The target is a Rieske domain-containing protein from Pseudomonadota.

Target sequence: MDKKQAASEWIRVCNITEIPDDMGFKLQIENDYAIAAFRVGQEYFVVEDKCTHGAASLSEGFIEGFEIECPFHGGKFDLRSGKPTAFPCTLSIQTHEVRIEENALYALIYLDKIQPENNDR

Starting antibody Fv, with VH and VL each numbered sequentially: VH: EVQLVESGGGLVQPGGSLRLSCAASGFDFRRGDIHWVRQAPGKGLEWVAYILARVGTTDYADSVKGRFTISADTSKNTAYLQMNSLRAEDTAVYYCSRLQGDKEDNSLKAYWGQGTLVTVSS VL: DIQMTQSPSSLSASVGDRVTITCRASQAIDDDLAWYQQKPGKAPKLLIYAADKLQSGVPSRFSGSGSGTDFTLTISSLQPEDFATYYCQSIYWYLTFGQGTKVEIK

Backbone model:
Amino acid sequence: MDKKQAASEWIRVCNITEIPDDMGFKLQIENDYAIAAFRVGQEYFVVEDKCTHGAASLSEGFIEGFEIECPFHGGKFDLRSGKPTAFPCTLSIQTHEVRIEENALYALIYLDKIQPENNDR
Amino acid sequence: EVQLVESGGGLVQPGGSLRLSCAASGFDFRRGDIHWVRQAPGKGLEWVAYILARVGTTDYADSVKGRFTISADTSKNTAYLQMNSLRAEDTAVYYCSRLQGDKEDNSLKAYWGQGTLVTVSS
Amino acid sequence: DIQMTQSPSSLSASVGDRVTITCRASQAIDDDLAWYQQKPGKAPKLLIYAADKLQSGVPSRFSGSGSGTDFTLTISSLQPEDFATYYCQSIYWYLTFGQGTKVEIK
């Protein structure tokens, strides 16, 4: 049953009330991988927290429509697709499928995305 | 029109304190970052600190950690640099600065104030 | 913690000369490098961002090149208003500056 690969698992992120109106909710999964959860209207999104332009935390960014603005220098991503939408961001961020059960937000996390070669400790 | 205006510089004795202000206008102060950068007489530019005004996240250069505190008041669109335990080597022109992507022309804009002089001397 | 090293620290040149200034980052920063011009008593002025993109209003005699760790600013034909100090800056994470290059009249 459980051999459906340790490649991905549903992880409880937070209660939806813990997501601020004007920033993301950050969840540290491993020492060097984090995700950020966002609420836009009635919809929820989870993306990797690290901006691809630099090591900035997207949970500290500014939400405008379905875009998240990196806290540094004004780069942006579409929360639905992870694609960059404004310079200096040029590389996509990882998105994670979400679901809500009993007011808790869950995200589908791929384990190979959170175990880079440098983090074997 | 983005403007950054520094104030609060002056002459202070070693060990003294001074608070600088960076009044910002022409952009949403709750978005992005504000930096302090200093330049000692005849020397190069040295980054000092940043703040993300909306969330309060800060960081400092090693040369000022524990002595300087950056803060912001979003109701006044103003960032502050509280400088304590001042030393002669802190003598510099202090600039506030901001880099901002511009979605319309897909460029990066740099904004600097005109600077405020801090002199630390007996 | 990225260090930026400029070369040379100063140079003397005549109007019309081709001037080249180099900048090396202590670790790779892709193309996240800016070049500034600063004249005495003034704030720095952004010339080039993303290593090779010319800021609006900057004359075309200025150009930038490089990626990764090694970057170059070139002034193809030096003009009287170009005598100034030039700084490279990493914009990858924090704002880390090179020590500057002073361009003086010969």

All structures and binding effects described here are model predictions, and experiments might show something different.

The first mutant combines VH R31→Q, R54→Y and K103→G. Predicted affinity for the target is greatly reduced, and the starting design remains the baseline. In that design, VH R31 of CDR-H1 lies against target F62 and forms salt bridges with E64 and E69. VH R54 of CDR-H2 hydrogen-bonds to the backbone of target D22, E60 and G61, and VH K103 of CDR-H3 pairs with target E67. The mutant cannot be placed reliably on the target. Stripping positive charge from the side facing an acidic surface is a plausible cause, though no single edit can be blamed.

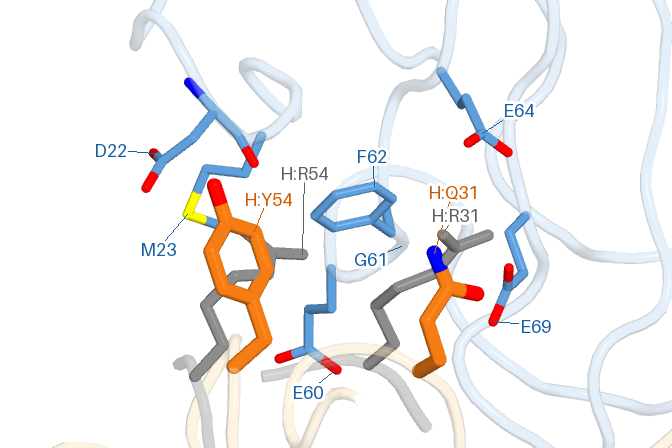
VH R31→Q and R54→Y laid onto the earlier design's pose near target E60, G61, F62, E64 and E69, with old side chains in gray, new ones in orange and target residues in blue. Here and below, any dashes link polar atoms that lie close in one sampled model; the discussion ignores those that don't recur across predictions.

Where VH T58→S is made, the binder's modelled affinity is essentially preserved. Neither threonine nor serine at this CDR-H2 position keeps a steady contact with the target, so losing a methyl group probably matters little. The baseline keeps T58.

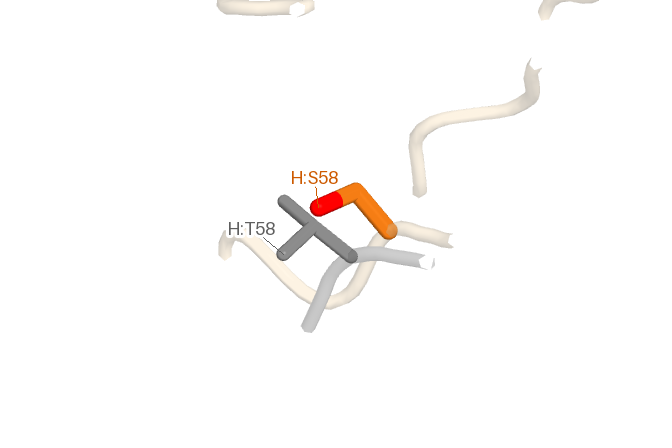
VH T58→S, with no target residue close enough to be drawn.

The set of VH Q100→R, VH G101→Y and VL W93→G, when placed in the baseline, shifts predicted binding favorably. In CDR-H3, VH Q100 only grazes the target, whereas arginine forms a salt bridge with target E69 and rests on G74. VH Y101 keeps the glycine's main-chain hydrogen bond to target H73 and adds a ring that fits against H73, F87 and P88. In CDR-L3, VL G93 gives up the tryptophan's contact with target A55. VH D33 and L99 also lose their contacts with target H73, and VL Y49 leaves target F87. The new charge pair and aromatic packing may outweigh these losses, but their shares are not separated. All three edits enter the baseline.

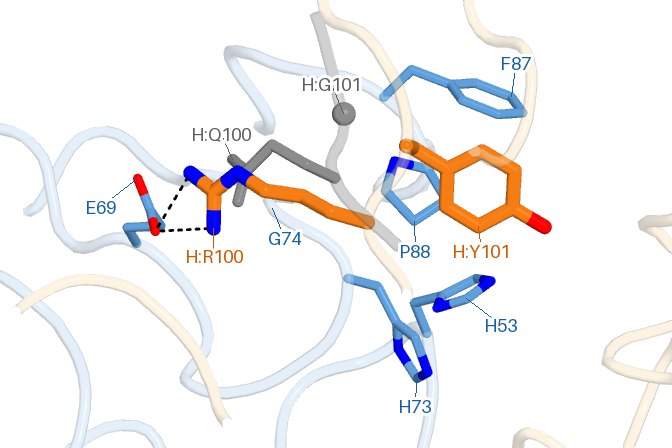
VH Q100→R and G101→Y with target H53, E69, H73, G74, F87 and P88.

Predicted affinity for the mutant carrying VH R100→K and VL Y92→D goes down. Lysine retains the salt bridge with target E69 but lacks the arginine's contact with G74. In CDR-L3, VL Y92 sits against target G54, while the smaller aspartate only brushes A55 and H73. Both edits give up close packing, and either could account for the decline. Neither is kept.

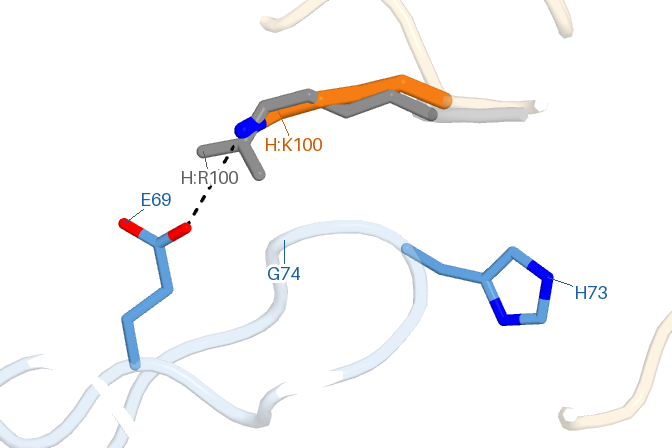
VH R100→K with target E69, H73 and G74.

Against the baseline, the pair VH D33→Q and VH K103→N is predicted to win on binding. Position 33 in CDR-H1 touches target F72 with either side chain, but glutamine no longer sets a negative charge beside the nonpolar ring. In this baseline, VH K103 lies close to the like charge of target K76. Asparagine removes that pairing and makes only glancing contact with target G74, K76, A86 and F87. The gain may therefore come from relieving poorly placed charge at one position or both. Both edits are carried forward.

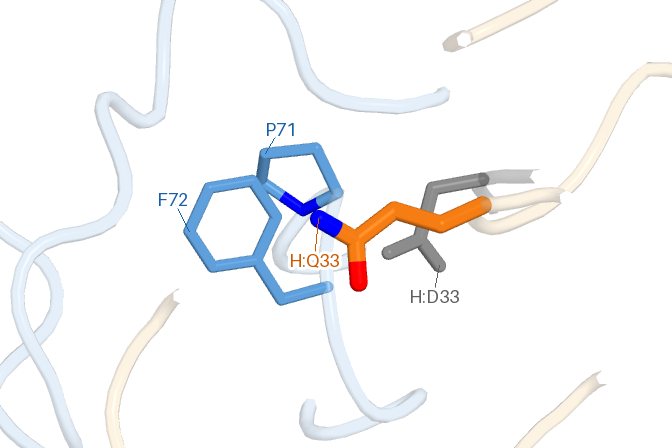
VH D33→Q with target P71 and F72.

Modelled affinity after VH L52→E is sharply reduced. This CDR-H2 leucine nestles against target P71 and F72, and with glutamate no dependable pose is found. A carboxylate is costly to bury against proline and phenylalanine, and nearby target E60 may repel it as well. The baseline keeps L52.

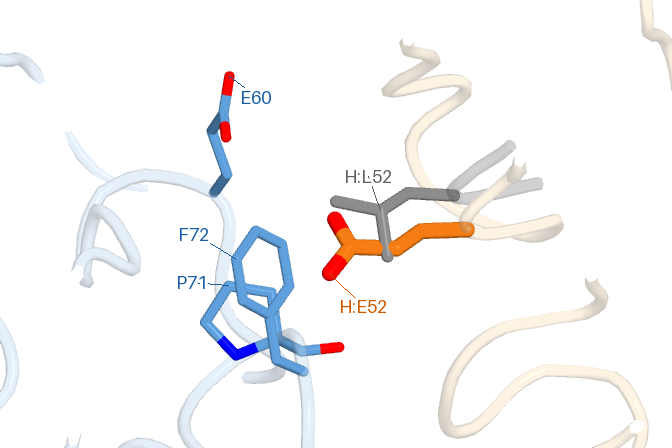
VH L52→E laid onto the earlier design's pose, with target E60, P71 and F72.

Where VH Y101→Q, VH N106→F and VL Y92→S are made together, computed affinity slips. VH Q101 holds on to target H73 and P88 and adds a hydrogen bond to the backbone of G74, but it loses F87. VH N106 in CDR-H3 also rests on target F87, which the bulkier phenylalanine hardly reaches. VL S92 trades packing on target G54 for a main-chain hydrogen bond with A55. The added hydrogen bonds apparently do not repay the lost packing, although the responsible edit is not isolated. The baseline is unchanged.

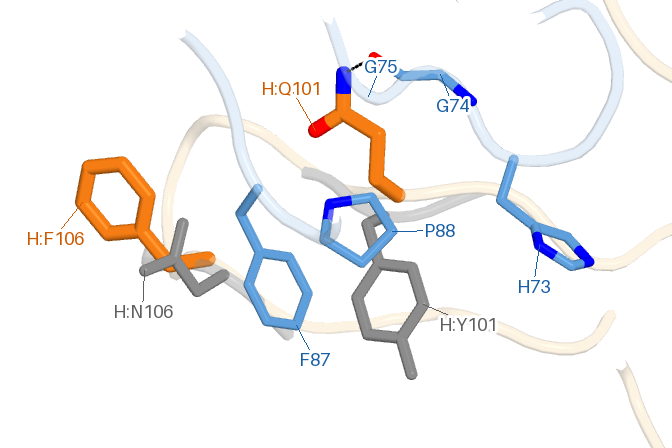
VH Y101→Q and N106→F with target H73, G74, G75, F87 and P88.

VH R54→K, when placed in the baseline, leaves predicted binding about where it was. Lysine still donates hydrogen bonds to the backbone of target D22 and G61, but it loses the arginine's contacts with E60 and F62. Meanwhile, VH R30 gains a salt bridge with target D22 and VH V55 settles against E60, which may compensate. Either long, positive side chain seems able to serve these backbone carbonyls. R54 stays.

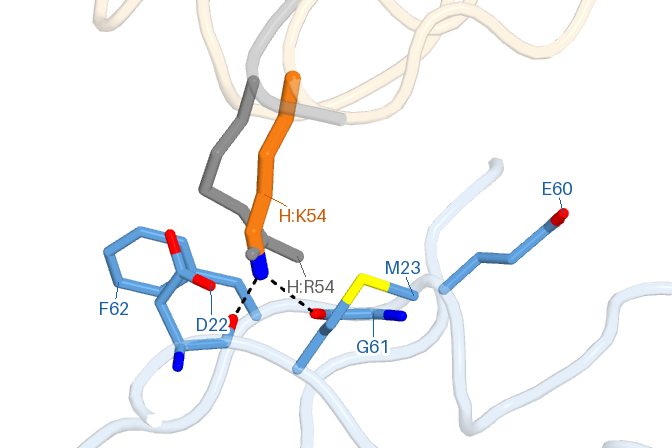
VH R54→K with target D22, M23, E60, G61 and F62.

Predicted affinity for the VH Y101→L mutant goes down steeply. Leucine preserves the main-chain hydrogen bond to target H73 and the contacts with F87 and P88, but its side chain no longer lies against H73. A branched aliphatic group may fit among these rings less well than a flat aromatic one, though the contacts alone do not explain so large a drop. The baseline keeps Y101.

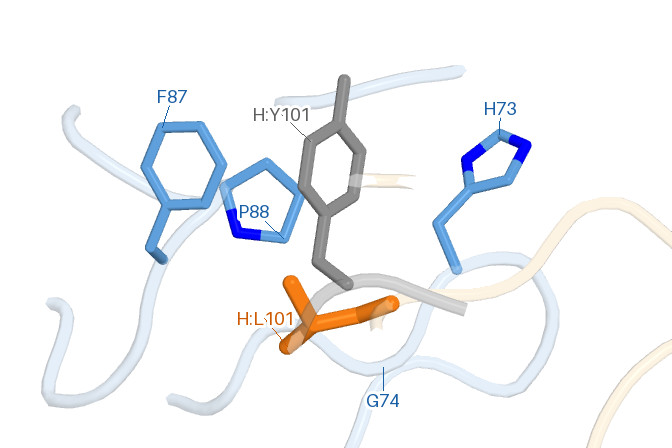
VH Y101→L with target H73, G74, F87 and P88.

Against the baseline, VH R100→G with VH Y101→G is expected to lose heavily on binding. The salt bridge to target E69 disappears, as does the tyrosine's packing against H73, F87 and P88. The main-chain hydrogen bond to target H73 survives and VL Y49 regains target F87, but these appear to be poor substitutes. Adjacent glycines may also make CDR-H3 more flexible and harder to order on binding. Both edits are discarded.

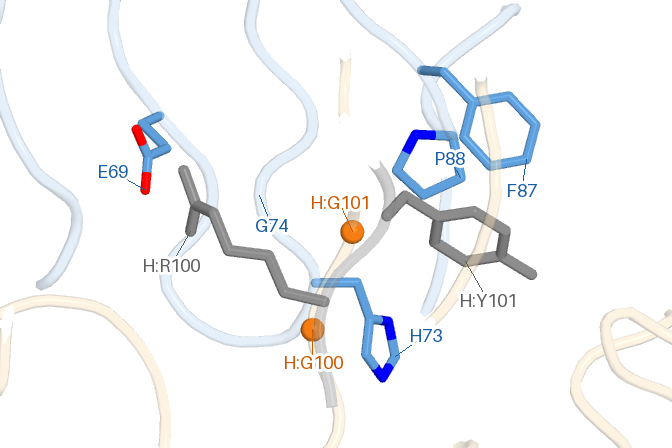
VH R100→G and Y101→G with target E69, H73, G74, F87 and P88.

Modelled affinity after VH N106→G is roughly unchanged. Glycine gives up most of the asparagine's contact with target F87, and VH Y101 also leaves F87 while gaining target H53. VH N103 now meets target A86 and hydrogen-bonds to the backbone of F87. The loop seems able to redistribute its contacts, which suggests that the side chain at 106 is dispensable. The baseline retains N106.

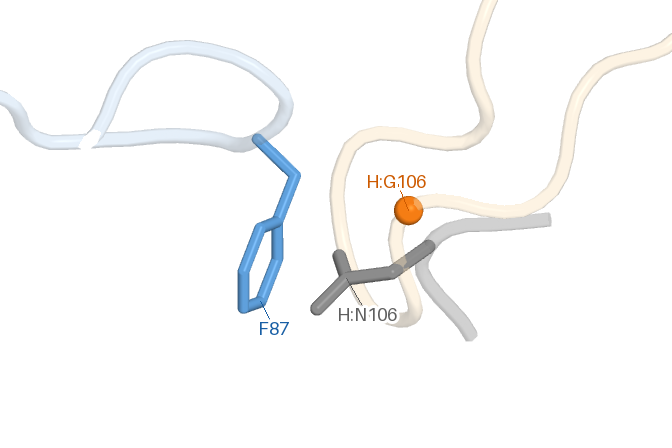
VH N106→G with target F87.

Where VH Q33→V, R100→G and Y101→G are combined, predicted affinity falls. The glycines again forfeit the salt bridge with target E69 and the ring contacts around H73, F87 and P88. VH V33 stays against target F72 and gains a main-chain hydrogen bond with P71, while VL Y49 and K53 reach target F87. The loss is milder than with the two glycines alone, so valine appears to help in this setting, but it is not tested on its own. None of the edits is kept.

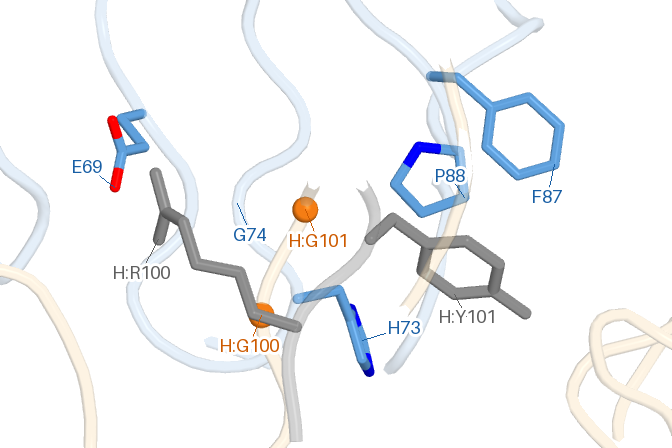
VH R100→G and Y101→G, in the mutant that also carries VH Q33→V, with target E69, H73, G74, F87 and P88.

VL I91→D, when placed in the baseline, shifts computed binding favorably. The isoleucine in CDR-L3 hydrogen-bonds to target H73 through its backbone, whereas aspartate does so through its side chain. A carboxylate is a good acceptor for an imidazole NH, which may explain the gain. The surroundings also adjust: VH G32 gains a main-chain hydrogen bond with target P71, VH R100 takes over from Y101 in lying against target H73, and VH R31 is no longer close to target K76. The edit joins the baseline.

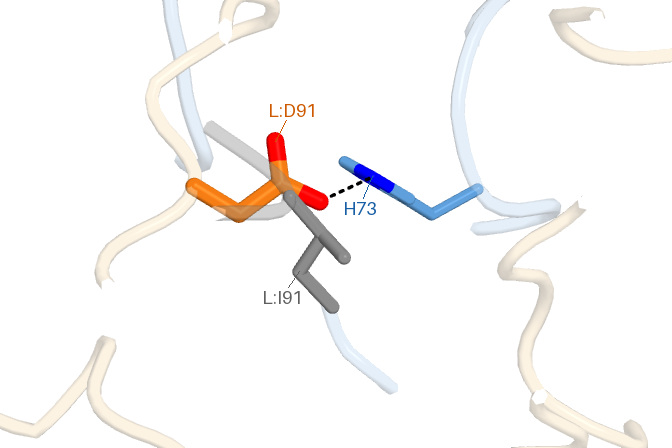
VL I91→D with target H73.

Predicted affinity for the VH L52→G mutant goes down. Glycine leaves target P71 and F72 without the leucine's cover, and a new contact between VH R30 and target F62 does not appear to make up for it. The penalty is smaller than that seen earlier with glutamate, suggesting that this nonpolar patch tolerates a gap better than a charge. L52 is retained.

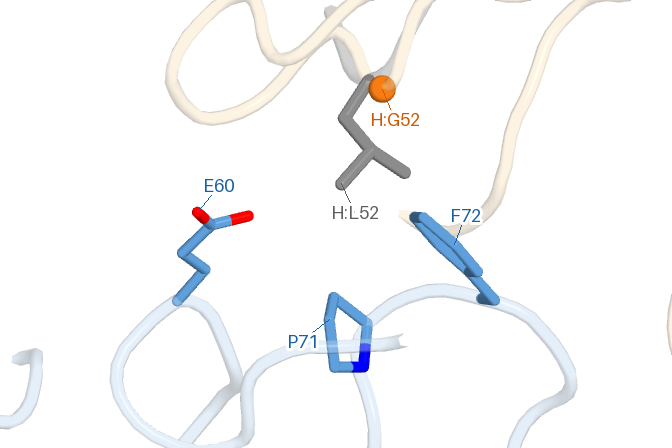
VH L52→G with target E60, P71 and F72.

The best design overall carries VH D33→Q, Q100→R, G101→Y and K103→N, with VL I91→D and W93→G. It is predicted to bind far better than the starting design, and its interface is modelled with confidence.

Final sequence: VH: EVQLVESGGGLVQPGGSLRLSCAASGFDFRRGQIHWVRQAPGKGLEWVAYILARVGTTDYADSVKGRFTISADTSKNTAYLQMNSLRAEDTAVYYCSRLRYDNEDNSLKAYWGQGTLVTVSS VL: DIQMTQSPSSLSASVGDRVTITCRASQAIDDDLAWYQQKPGKAPKLLIYAADKLQSGVPSRFSGSGSGTDFTLTISSLQPEDFATYYCQSDYGYLTFGQGTKVEIK

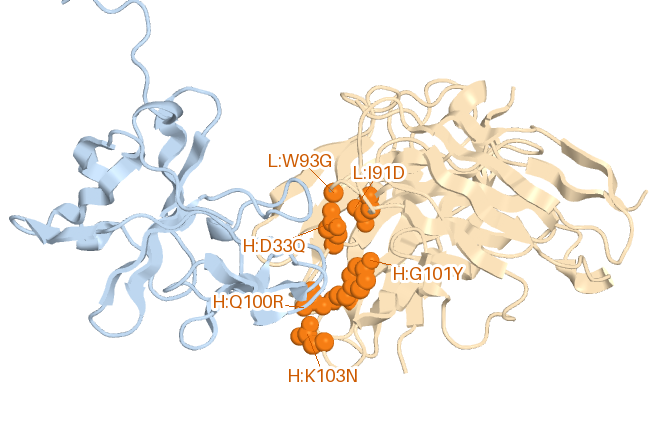
The whole final complex, with the target in pale blue, the binder in pale orange and the side chains that differ from the start as orange spheres.

The predictions favor a binder that surrounds the target's P71, F72 and H73 loop. Target P71 and F72 suit a nonpolar side chain such as leucine at VH 52, with VH Y50 and Q33 also against F72. Target H73 suits a main-chain hydrogen bond from VH 101 and an aspartate at VL 91, and tyrosine is the preferred residue at VH 101, beside target F87 and P88. Positive side chains serve the acidic flank: arginines at VH 31 and 100 meet target E64 and E69, and arginine or lysine at VH 54 meets the backbone around target D22 and G61. Tyrosine at VL 92 covers target G54 and A55, although its replacements are tested only alongside other edits. VH 58 and 106 tolerate smaller residues. The models disfavor glutamate or glycine at VH 52, leucine at VH 101, paired glycines at VH 100 and 101, and wholesale removal of positive charge. Less certainly, they also argue against an acid at VH 33 and a lysine close to target K76.